# Reading a Binder for an RNase H Type-1 Domain

## The two sequences

We began with two chains. The target was an RNase H type-1 domain-containing protein, from a family best known for cutting the RNA strand of RNA–DNA hybrids.

Target: MKIWIDGSGWNGRESKWIVVFEDGTIRRGSIPEERTNNQMEYEALINALKLADPGDEILTDSQLLVGHLKRGWRVKTQHLLPLFLKAKKLIEEKNIKLTWVPRRENLAGNLLESYEKV

The binder was a minibinder of 69 residues.

Starting binder: SIDALFTRAERLLRRLFNINPGNTAEIDRVAAELRRTLAEIEANGNAKDRDIARKDARDVETILEYLRQ

Co-folded model of the target and the binder:
């Protein structure tokens, strides 16, 4: 099954993540604490990985996630390292495909943005 | 059209992401064309288009940081 993810860092009130499944199921969460955009992209990824079936495909507009997990980019930011290691383990255990998509094609990003406008 | 500009920019982003880090000439050429395309979206697009283009422009700088080490 295809799963779209997106995360959004601190906007003055909250840091948020969303997971959108191809079947229309939506999972989302927020933290009333300061987090970076990249931390929240990892939170979205990890929540999707916990719910994914083996062989599922996760789609993200984050080059950093794909760079770290598929391209061997070095994790330069220490607070991301635990998140990277957890995501890497889950991807390997479940044989998850991680795919980059442009922002305009990311269903999760469009939906997360719509929650902010209301 | 703004859609055609975005399609071109997205294709260039995918290309930039996959360039071998040692290929400095190709990196510079693709990055320059990509920045020009995104600037054209910012100049001609609506507020939503400009927001997306600015985020895509930040992604260019992130990719370049990793390619030029």
């Amino acid at each position: 099954m295809k799963i779209w993810i997106d995360g959004s860092g601190w906007n003055g009130r909250e840091s948020k993540w969303i997971v959108v499944f191809e079947d229309g199921t939506i999972r989302r969460g927020s933290i009333p604490e300061e987090r970076t955009n990249n931390q929240m992209e990892y939170e979205a990824l990890i929540n999707a990985l916990k719910l994914a079936d083996p062989g599922d495909e996760i789609l993200t507009d984050s080059q950093l996630l794909v760079g770290h997990l598929k391209r061997g980019w070095r994790v330069k930011t220490q607070h991301l390292l635990p998140l990277f290691l957890k995501a890497k383990k889950l991807i390997e255990e479940k044989n998850i495909k991680l795919t980059w998509v442009p922002r305009r094609e990311n269903l999760a990003g469009n939906l997360l943005e719509s929650y902010e406008k209301v | 059209s703004i859609d055609a500009l975005f399609t071109r920019a997205e294709r260039l982003l995918r290309r930039l992401f996959n360039i071998n880090p040692g290929n400095t000439a190709e990196i510079d050429r693709v990055a320059a064309e990509l920045r020009r395309t995104l600037a054209e979206i910012e100049a001609n697009g609506n507020a939503k288009d400009r927001d997306i283009a600015r985020k895509d422009a930040r992604d260019v700088e992130t990719i370049l940081e990793y390619l030029r080490q």

Everything that follows was computed: predicted structures and predicted outcomes, with no laboratory measurement behind any of them.

## The site

The binder met the target with two helices, helix 1 and helix 3. The target offered a mixed surface. On one side lay Q63, L64, V66, G67, R71, W73 and K76, partly greasy and partly polar. On the other lay W100, P102, R103, R104 and E105, where positive charge was prominent.

In the starting model, the binder's F17 on helix 1 packed against Q63, V66, G67, R71 and W73. Its D3 and E10 formed salt bridges with the target's R104, and F6 packed on that same arginine. From helix 3, D56 and D59 paired with the target's R103, while Y66 packed near the helix's end. Each design below made one change to the running best, which at first was this starting binder.

## The W73 side and the arginine edge

The first design carried Y66G, near the end of helix 3. Within the binder, the Y66G change was predicted to increase affinity for the target by a large margin, and it became the running best. The tyrosine had packed on the target's L64, W73 and K76; the glycine made only slight contact with W73. Nearby, though, the binder's T62 now packed on L64, and Q69 packed on W73 and hydrogen-bonded to the backbone of R74. F17 lost its packing on Q63. A plausible reading is that removing the bulky ring made room for these neighbors.

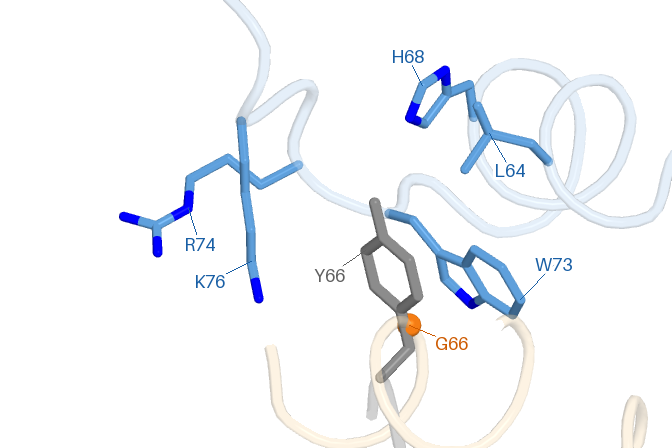
Close-up of Y66G, with the old side chain in gray, the new one in orange and the target's L64, H68, W73, R74 and K76 in blue. Only one of the repeated predictions is pictured each time, with dashes for its possible hydrogen bonds; the text follows the consensus of the predictions, so the two can differ.

Next came F6L, on helix 1. Binding with F6L was predicted to worsen, so the running best stayed. Both side chains packed on the target's R104. With leucine in place, the binder's T7 gained a hydrogen bond to R104, but L13 lost its packing on W100. Perhaps a flat aromatic ring simply suits an arginine better than leucine's smaller side chain does.

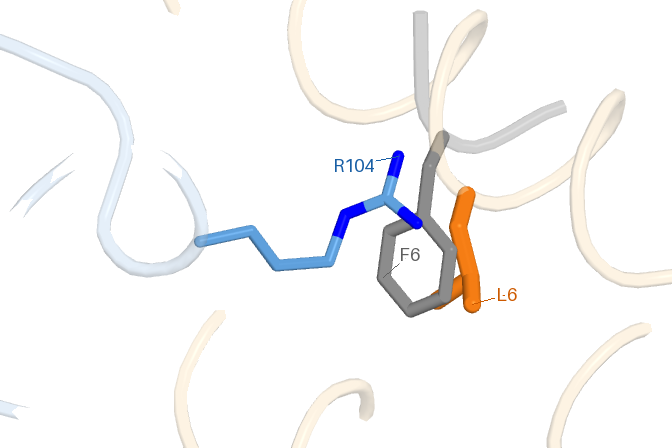
Close-up of F6L beside the target's R104.

The next design tried K55Q, on helix 3. The predicted effect of K55Q on binding was neutral, and the change was not kept. The lysine had packed on the target's R103 and hydrogen-bonded to it through its own backbone. The glutamine still packed there and still had a hydrogen bond to R103. Elsewhere, D51 no longer sat close to the like-charged E113, and Q69 lost its bond to the backbone of R74. One polar residue had probably stood in well enough for another.

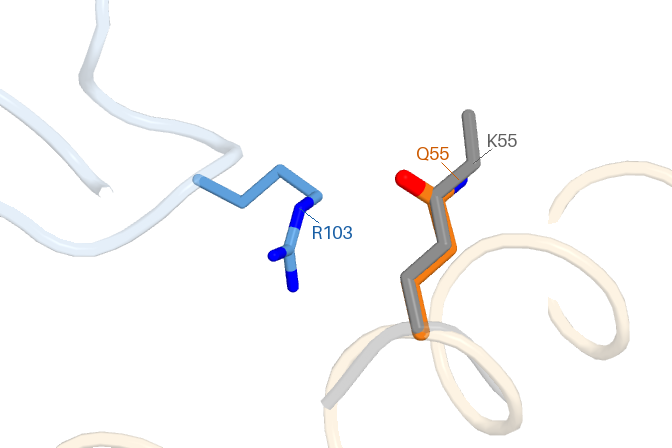
Close-up of K55Q beside the target's R103.

Then L67M, one position along from the new glycine. When L67M was modeled, the complex with the target was essentially unaffected, and the running best stayed. The leucine had only grazed the target's R71 and W73, and the methionine grazed W73 alone. Swapping one greasy side chain for another probably matters little where contact is this light.

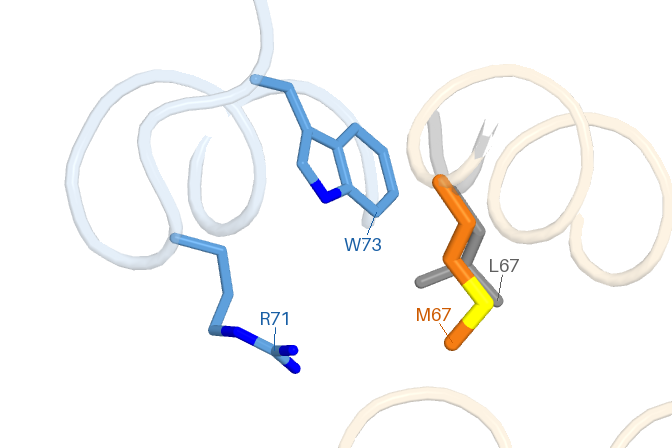
Close-up of L67M beside the target's R71 and W73.

## F17 and its neighbors

We moved to helix 1 with F17Q. Within the binder, the F17Q change was predicted to leave affinity for the target about the same, so it was not carried forward. In the running best, F17 packed on the target's V66, G67, R71 and W73, and its backbone hydrogen-bonded to R71. The glutamine kept that backbone bond, added hydrogen bonds to Q63 and R71, and packed on Q63, R71 and W100. Its new polar contacts may have paid for the aromatic packing it gave up.

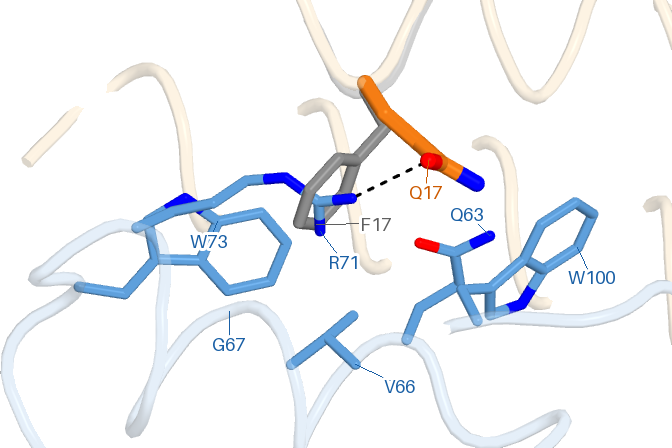
Close-up of F17Q with the target's Q63, V66, G67, R71, W73 and W100.

Back on helix 3, the next design carried D59E. Binding with D59E was predicted to worsen severely, and the running best stood. The aspartate had packed on the target's Q63 and formed a salt bridge with R103. With glutamate, the model no longer placed the complex with confidence, so there were no new contacts to trust. The charge was unchanged, which leaves the longer side chain as the likelier problem.

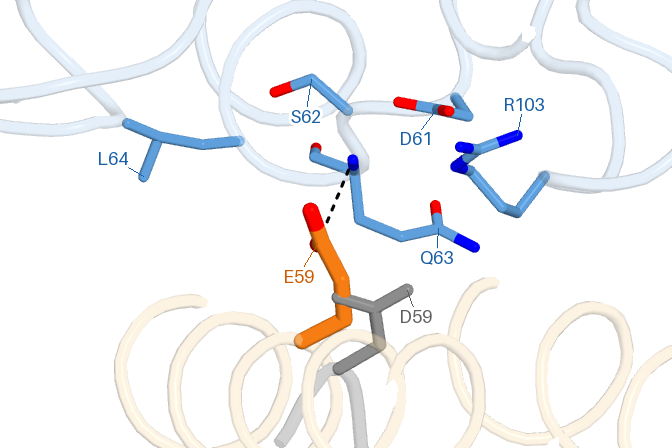
Close-up of D59E with the target's D61, S62, Q63, L64 and R103.

L13D put a charge on helix 1 where there had been a greasy residue. The predicted effect of L13D on binding was neutral, and the change was dropped. The leucine had packed on the target's W100. The aspartate still did, and it added a hydrogen bond to Q63, while the binder's Q69 lost its packing on W73. The new polar contact may have offset the loss of greasy surface.

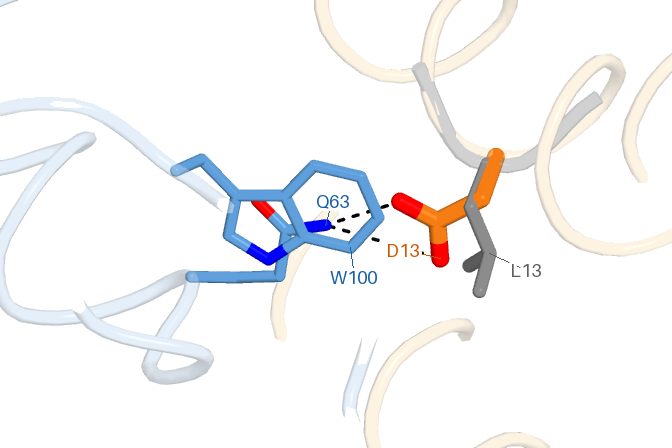
Close-up of L13D beside the target's Q63 and W100.

L67Q returned to the end of helix 3. When L67Q was modeled, the complex with the target was again about as stable as before, and the running best stayed. The leucine's light touch on R71 and W73 became a light touch on W73 alone, just as with methionine. At so exposed a spot, greasy or polar seemed to make little difference.

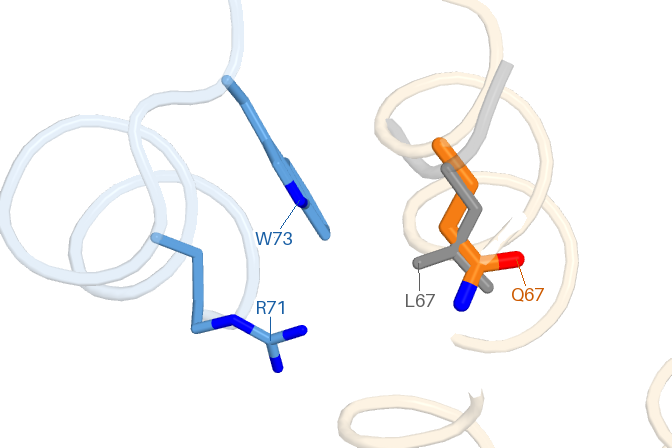
Close-up of L67Q beside the target's R71 and W73.

## The R103 edge

K55E reversed the charge at position 55. Within the binder, the K55E change was predicted not to alter affinity for the target appreciably, so it was not adopted. The lysine's backbone hydrogen bond to R103 was gone, but the glutamate packed on that arginine and formed a salt bridge with it. D51 also no longer sat near the like-charged E113. One might have expected more from pairing opposite charges; perhaps the new salt bridge only replaced what the lysine's contacts had supplied.

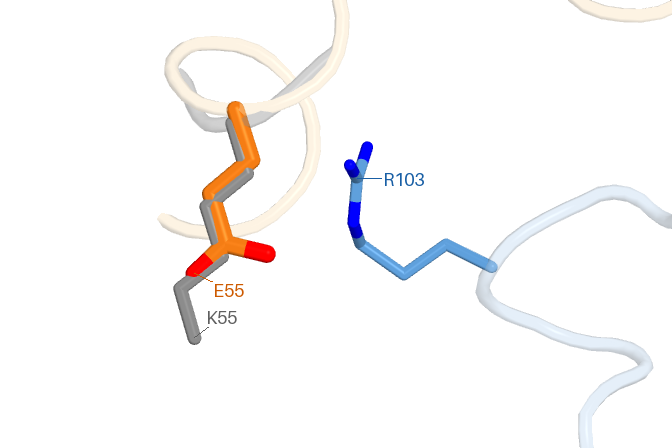
Close-up of K55E beside the target's R103.

D59Y then exchanged the small acid on helix 3 for a large aromatic residue. Binding with D59Y was predicted to be far worse, and the running best stayed. The aspartate's packing on Q63 and its salt bridge with R103 had no confident replacement, because the predicted complex was itself unreliable. Tyrosine is both bulkier and uncharged, so size may have been the trouble here, as it may have been with glutamate.

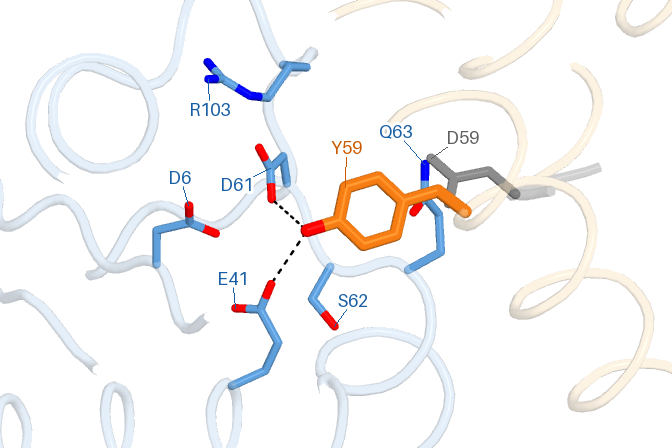
Close-up of D59Y with the target's D6, E41, D61, S62, Q63 and R103.

Next was K55I. The predicted effect of K55I on binding was detrimental, and the change was discarded. Isoleucine still packed on R103 but made no hydrogen bond to it. The binder's I52 gained packing on R103, while D56 and D59 both lost their salt bridges with it. Glutamine and glutamate had held level at this position, so the likely fault was a greasy side chain with nothing polar to offer an arginine.

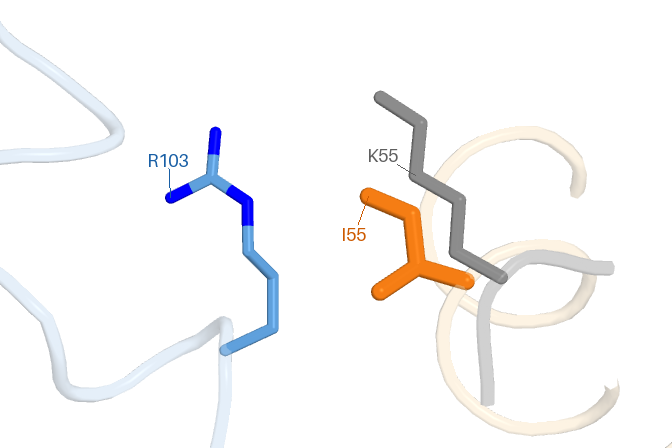
Close-up of K55I beside the target's R103.

## The end of helix 3 and the acid on helix 1

With G66M, a larger side chain went back in at position 66. When G66M was modeled, the complex with the target was strongly destabilized, and the glycine was retained. The methionine did pack on W73, F17 regained Q63, and Q69 hydrogen-bonded to K76. But T62 lost its packing on L64, and Q69 lost both its packing on W73 and its bond to the backbone of R74. The added bulk probably displaced the neighbors that the glycine had accommodated.

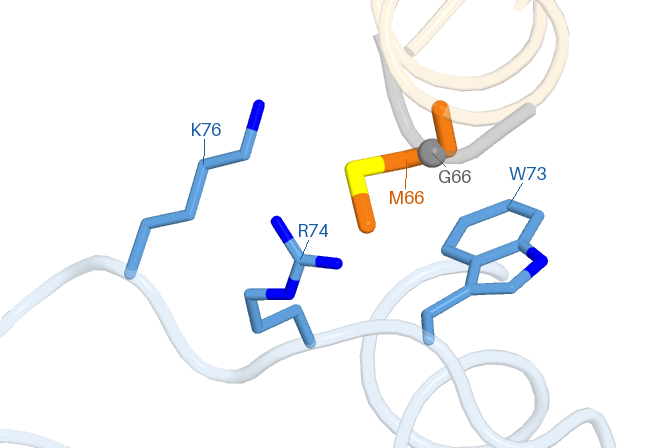
Close-up of G66M with the target's W73, R74 and K76.

G66I tested a branched side chain in the same place. Within the binder, the G66I change was predicted to decrease affinity for the target greatly, so the running best stood. Isoleucine packed on W73, and F17 packed on Q63. L13 gained a backbone hydrogen bond to Q63, and N18 gained a hydrogen bond to R71. Against that, F17 lost its backbone bond to R71, D59 its packing on Q63, and T62 its packing on L64. Bulk again looked like the likely cost.

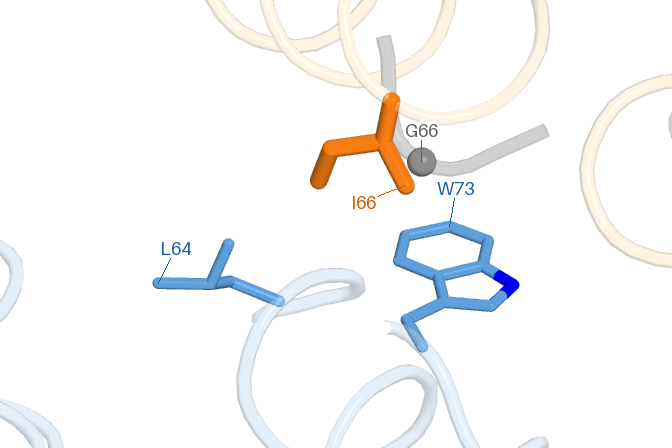
Close-up of G66I beside the target's L64 and W73.

F17Y added a single hydroxyl to the ring on helix 1. Binding with F17Y was predicted to worsen, and phenylalanine stayed. The tyrosine kept V66, R71 and the backbone bond to R71, but lost its packing on G67 and W73. K55 now packed on D61 and hydrogen-bonded to its backbone, and I52 packed on R103, while D56 and D59 lost their salt bridges with R103. The extra polar group may have sat poorly against this partly greasy surface.

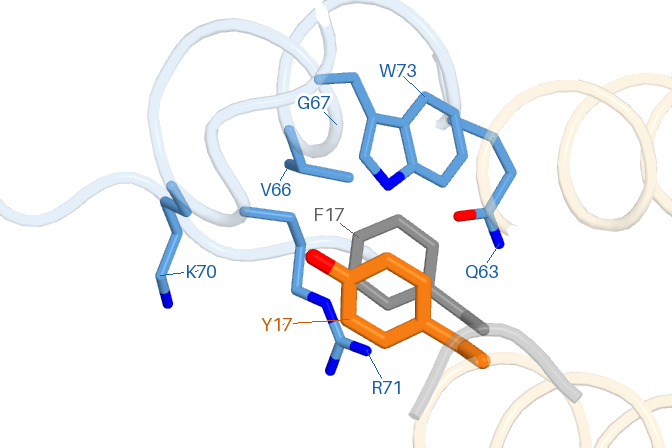
Close-up of F17Y with the target's Q63, V66, G67, K70, R71 and W73.

E10L replaced an acid on helix 1 with a greasy residue. The predicted effect of E10L on binding was severely detrimental, and the glutamate was kept. It had packed on the target's P102 and formed a salt bridge with R104, despite lying close to the like-charged E105. The leucine version gave no dependable placement. Leucine cannot form a salt bridge with R104, which is the simplest explanation.

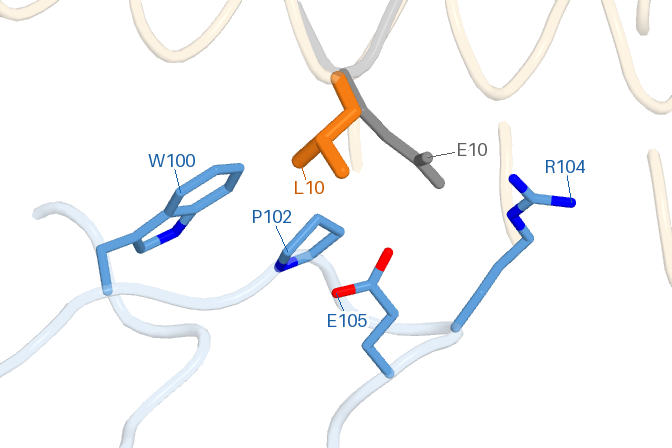
Close-up of E10L, laid onto the earlier design's pose, with the target's W100, P102, R104 and E105.

G66F brought an aromatic ring back to position 66. When G66F was modeled, the complex with the target was greatly destabilized, and the glycine held its place. The phenylalanine packed on L64, W73 and K76, the same three residues the original tyrosine had touched, and F17 regained Q63. Yet T62 lost L64, Q69 lost W73, and L13 lost W100. More contact at this position seemed to come at the neighbors' expense.

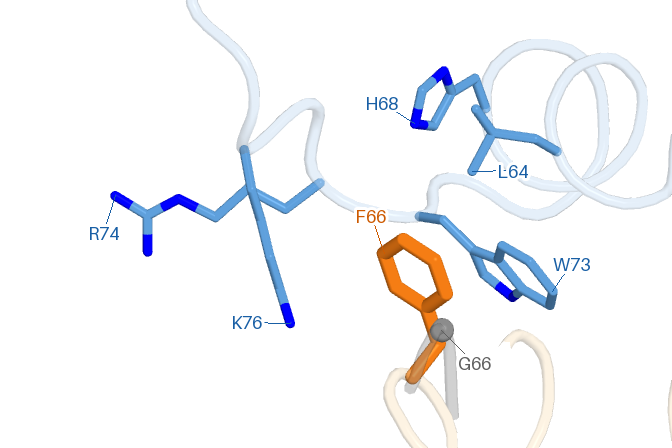
Close-up of G66F with the target's L64, H68, W73, R74 and K76.

## The C-terminal end and F17

Q69R changed the binder's final residue, in the loop after helix 3. Within the binder, the Q69R change was predicted to increase affinity for the target, and it became the running best. The local contacts did not show why. The glutamine had packed on W73, R74 and K76 and hydrogen-bonded to the backbone of R74; the arginine packed only on R74, a like charge. Farther off, K55 gained a salt bridge with D61 and a hydrogen bond to its backbone, and I52 packed on R103, while D56 and D59 lost their salt bridges with R103. The new K55–D61 pairing may have helped, but that is a tentative reading.

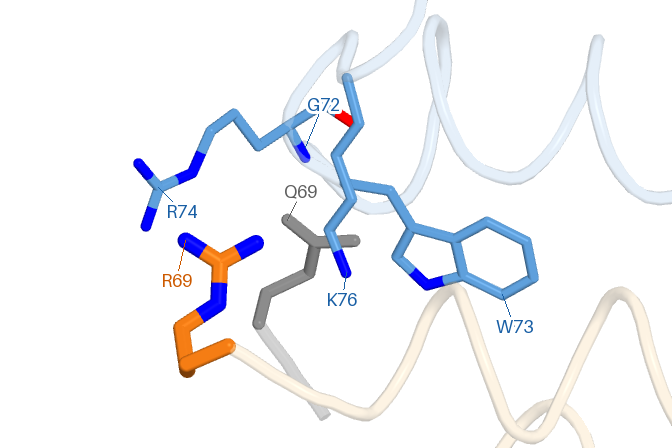
Close-up of Q69R with the target's G72, W73, R74 and K76.

On this new background, F17L was tried. Binding with F17L was predicted to be far worse, so phenylalanine remained. The leucine packed on V66, W73 and W100, but lost G67, R71 and the backbone bond to R71. R14 gained a hydrogen bond to the backbone of W100, and D56 and D59 regained their salt bridges with R103. K55 lost both bonds to D61, and T62 its packing on Q63. Leucine is smaller and has no aromatic face, which may be why it served poorly here.

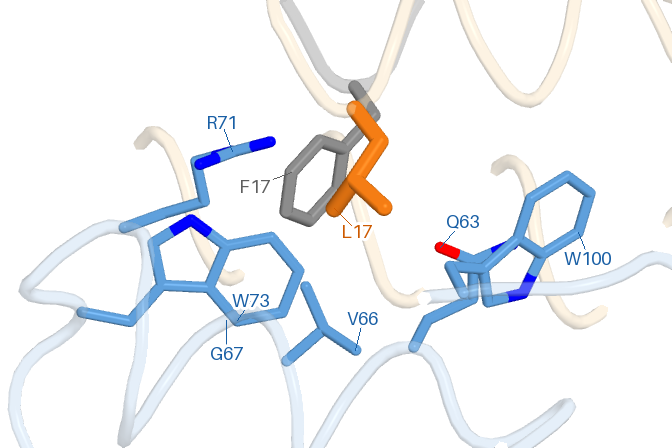
Close-up of F17L with the target's Q63, V66, G67, R71, W73 and W100.

F17M tested a longer, flexible greasy side chain. The predicted effect of F17M on binding was detrimental, and the running best was unchanged. Methionine packed only on W100, giving up V66, G67, R71, W73 and the backbone bond to R71. N18 gained a hydrogen bond to R71, K55 a backbone bond to R103, and D56 a salt bridge with R103, but K55 lost D61 and I52 lost R103. Without an aromatic ring or new polar contacts of its own, methionine probably could not replace what F17 had provided.

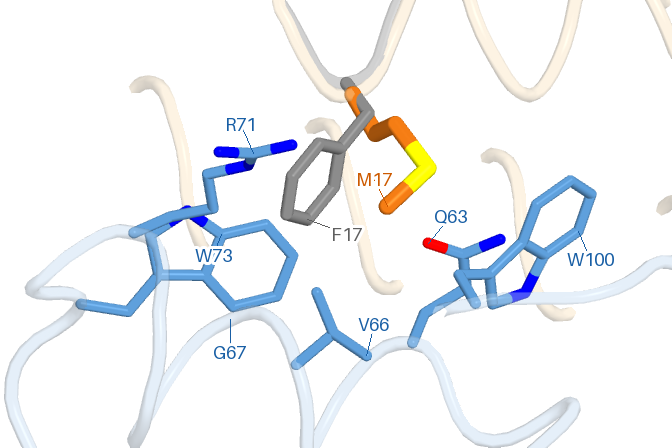
Close-up of F17M with the target's Q63, V66, G67, R71, W73 and W100.

## The whole complex

The overall best design carried two changes from the start, Y66G and Q69R, and was predicted to bind far more strongly than the starting binder.

Final binder: SIDALFTRAERLLRRLFNINPGNTAEIDRVAAELRRTLAEIEANGNAKDRDIARKDARDVETILEGLRR

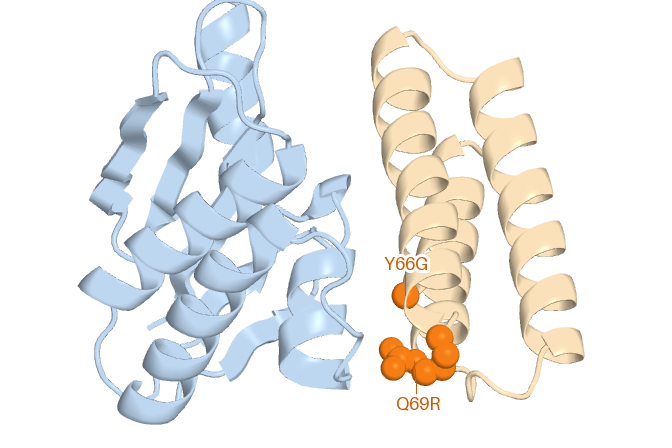
The whole final complex, with the target in pale blue, the binder in pale orange and the side chains that differ from the start as orange spheres.

## What this target wants from a binder

The predictions favored a small residue at position 66, where helix 3 passes the target's W73. Glycine was preferred over tyrosine, methionine, isoleucine and phenylalanine, even though each of those made more contact of its own. The lesson is to leave room there for neighbors such as T62, which packed on L64 only when position 66 was glycine.

Position 17, facing V66, G67, R71 and W73, favored phenylalanine. Glutamine was predicted to match it, perhaps through hydrogen bonds, while tyrosine, leucine and methionine all fell short. An aromatic ring without a hydroxyl is the safer choice, and plain greasy substitutes are best avoided.

The arginines R103 and R104 favored acids and an aromatic partner, each in its place. Position 10 favored glutamate over leucine, and position 6 favored phenylalanine over leucine. Position 59 favored aspartate, with both larger replacements predicted to do great harm. Its salt bridge with R103 was absent from the best design, however, so a compact fit may matter more there than that bond.

Position 55 accepted lysine, glutamine or glutamate, but not isoleucine: keep it polar or charged. Positions 13 and 67 tolerated the changes tried, so they are reasonable places to adjust other properties. Arginine at position 69 was predicted to help, though the contacts only hint at why, so that preference should be carried to other designs with caution.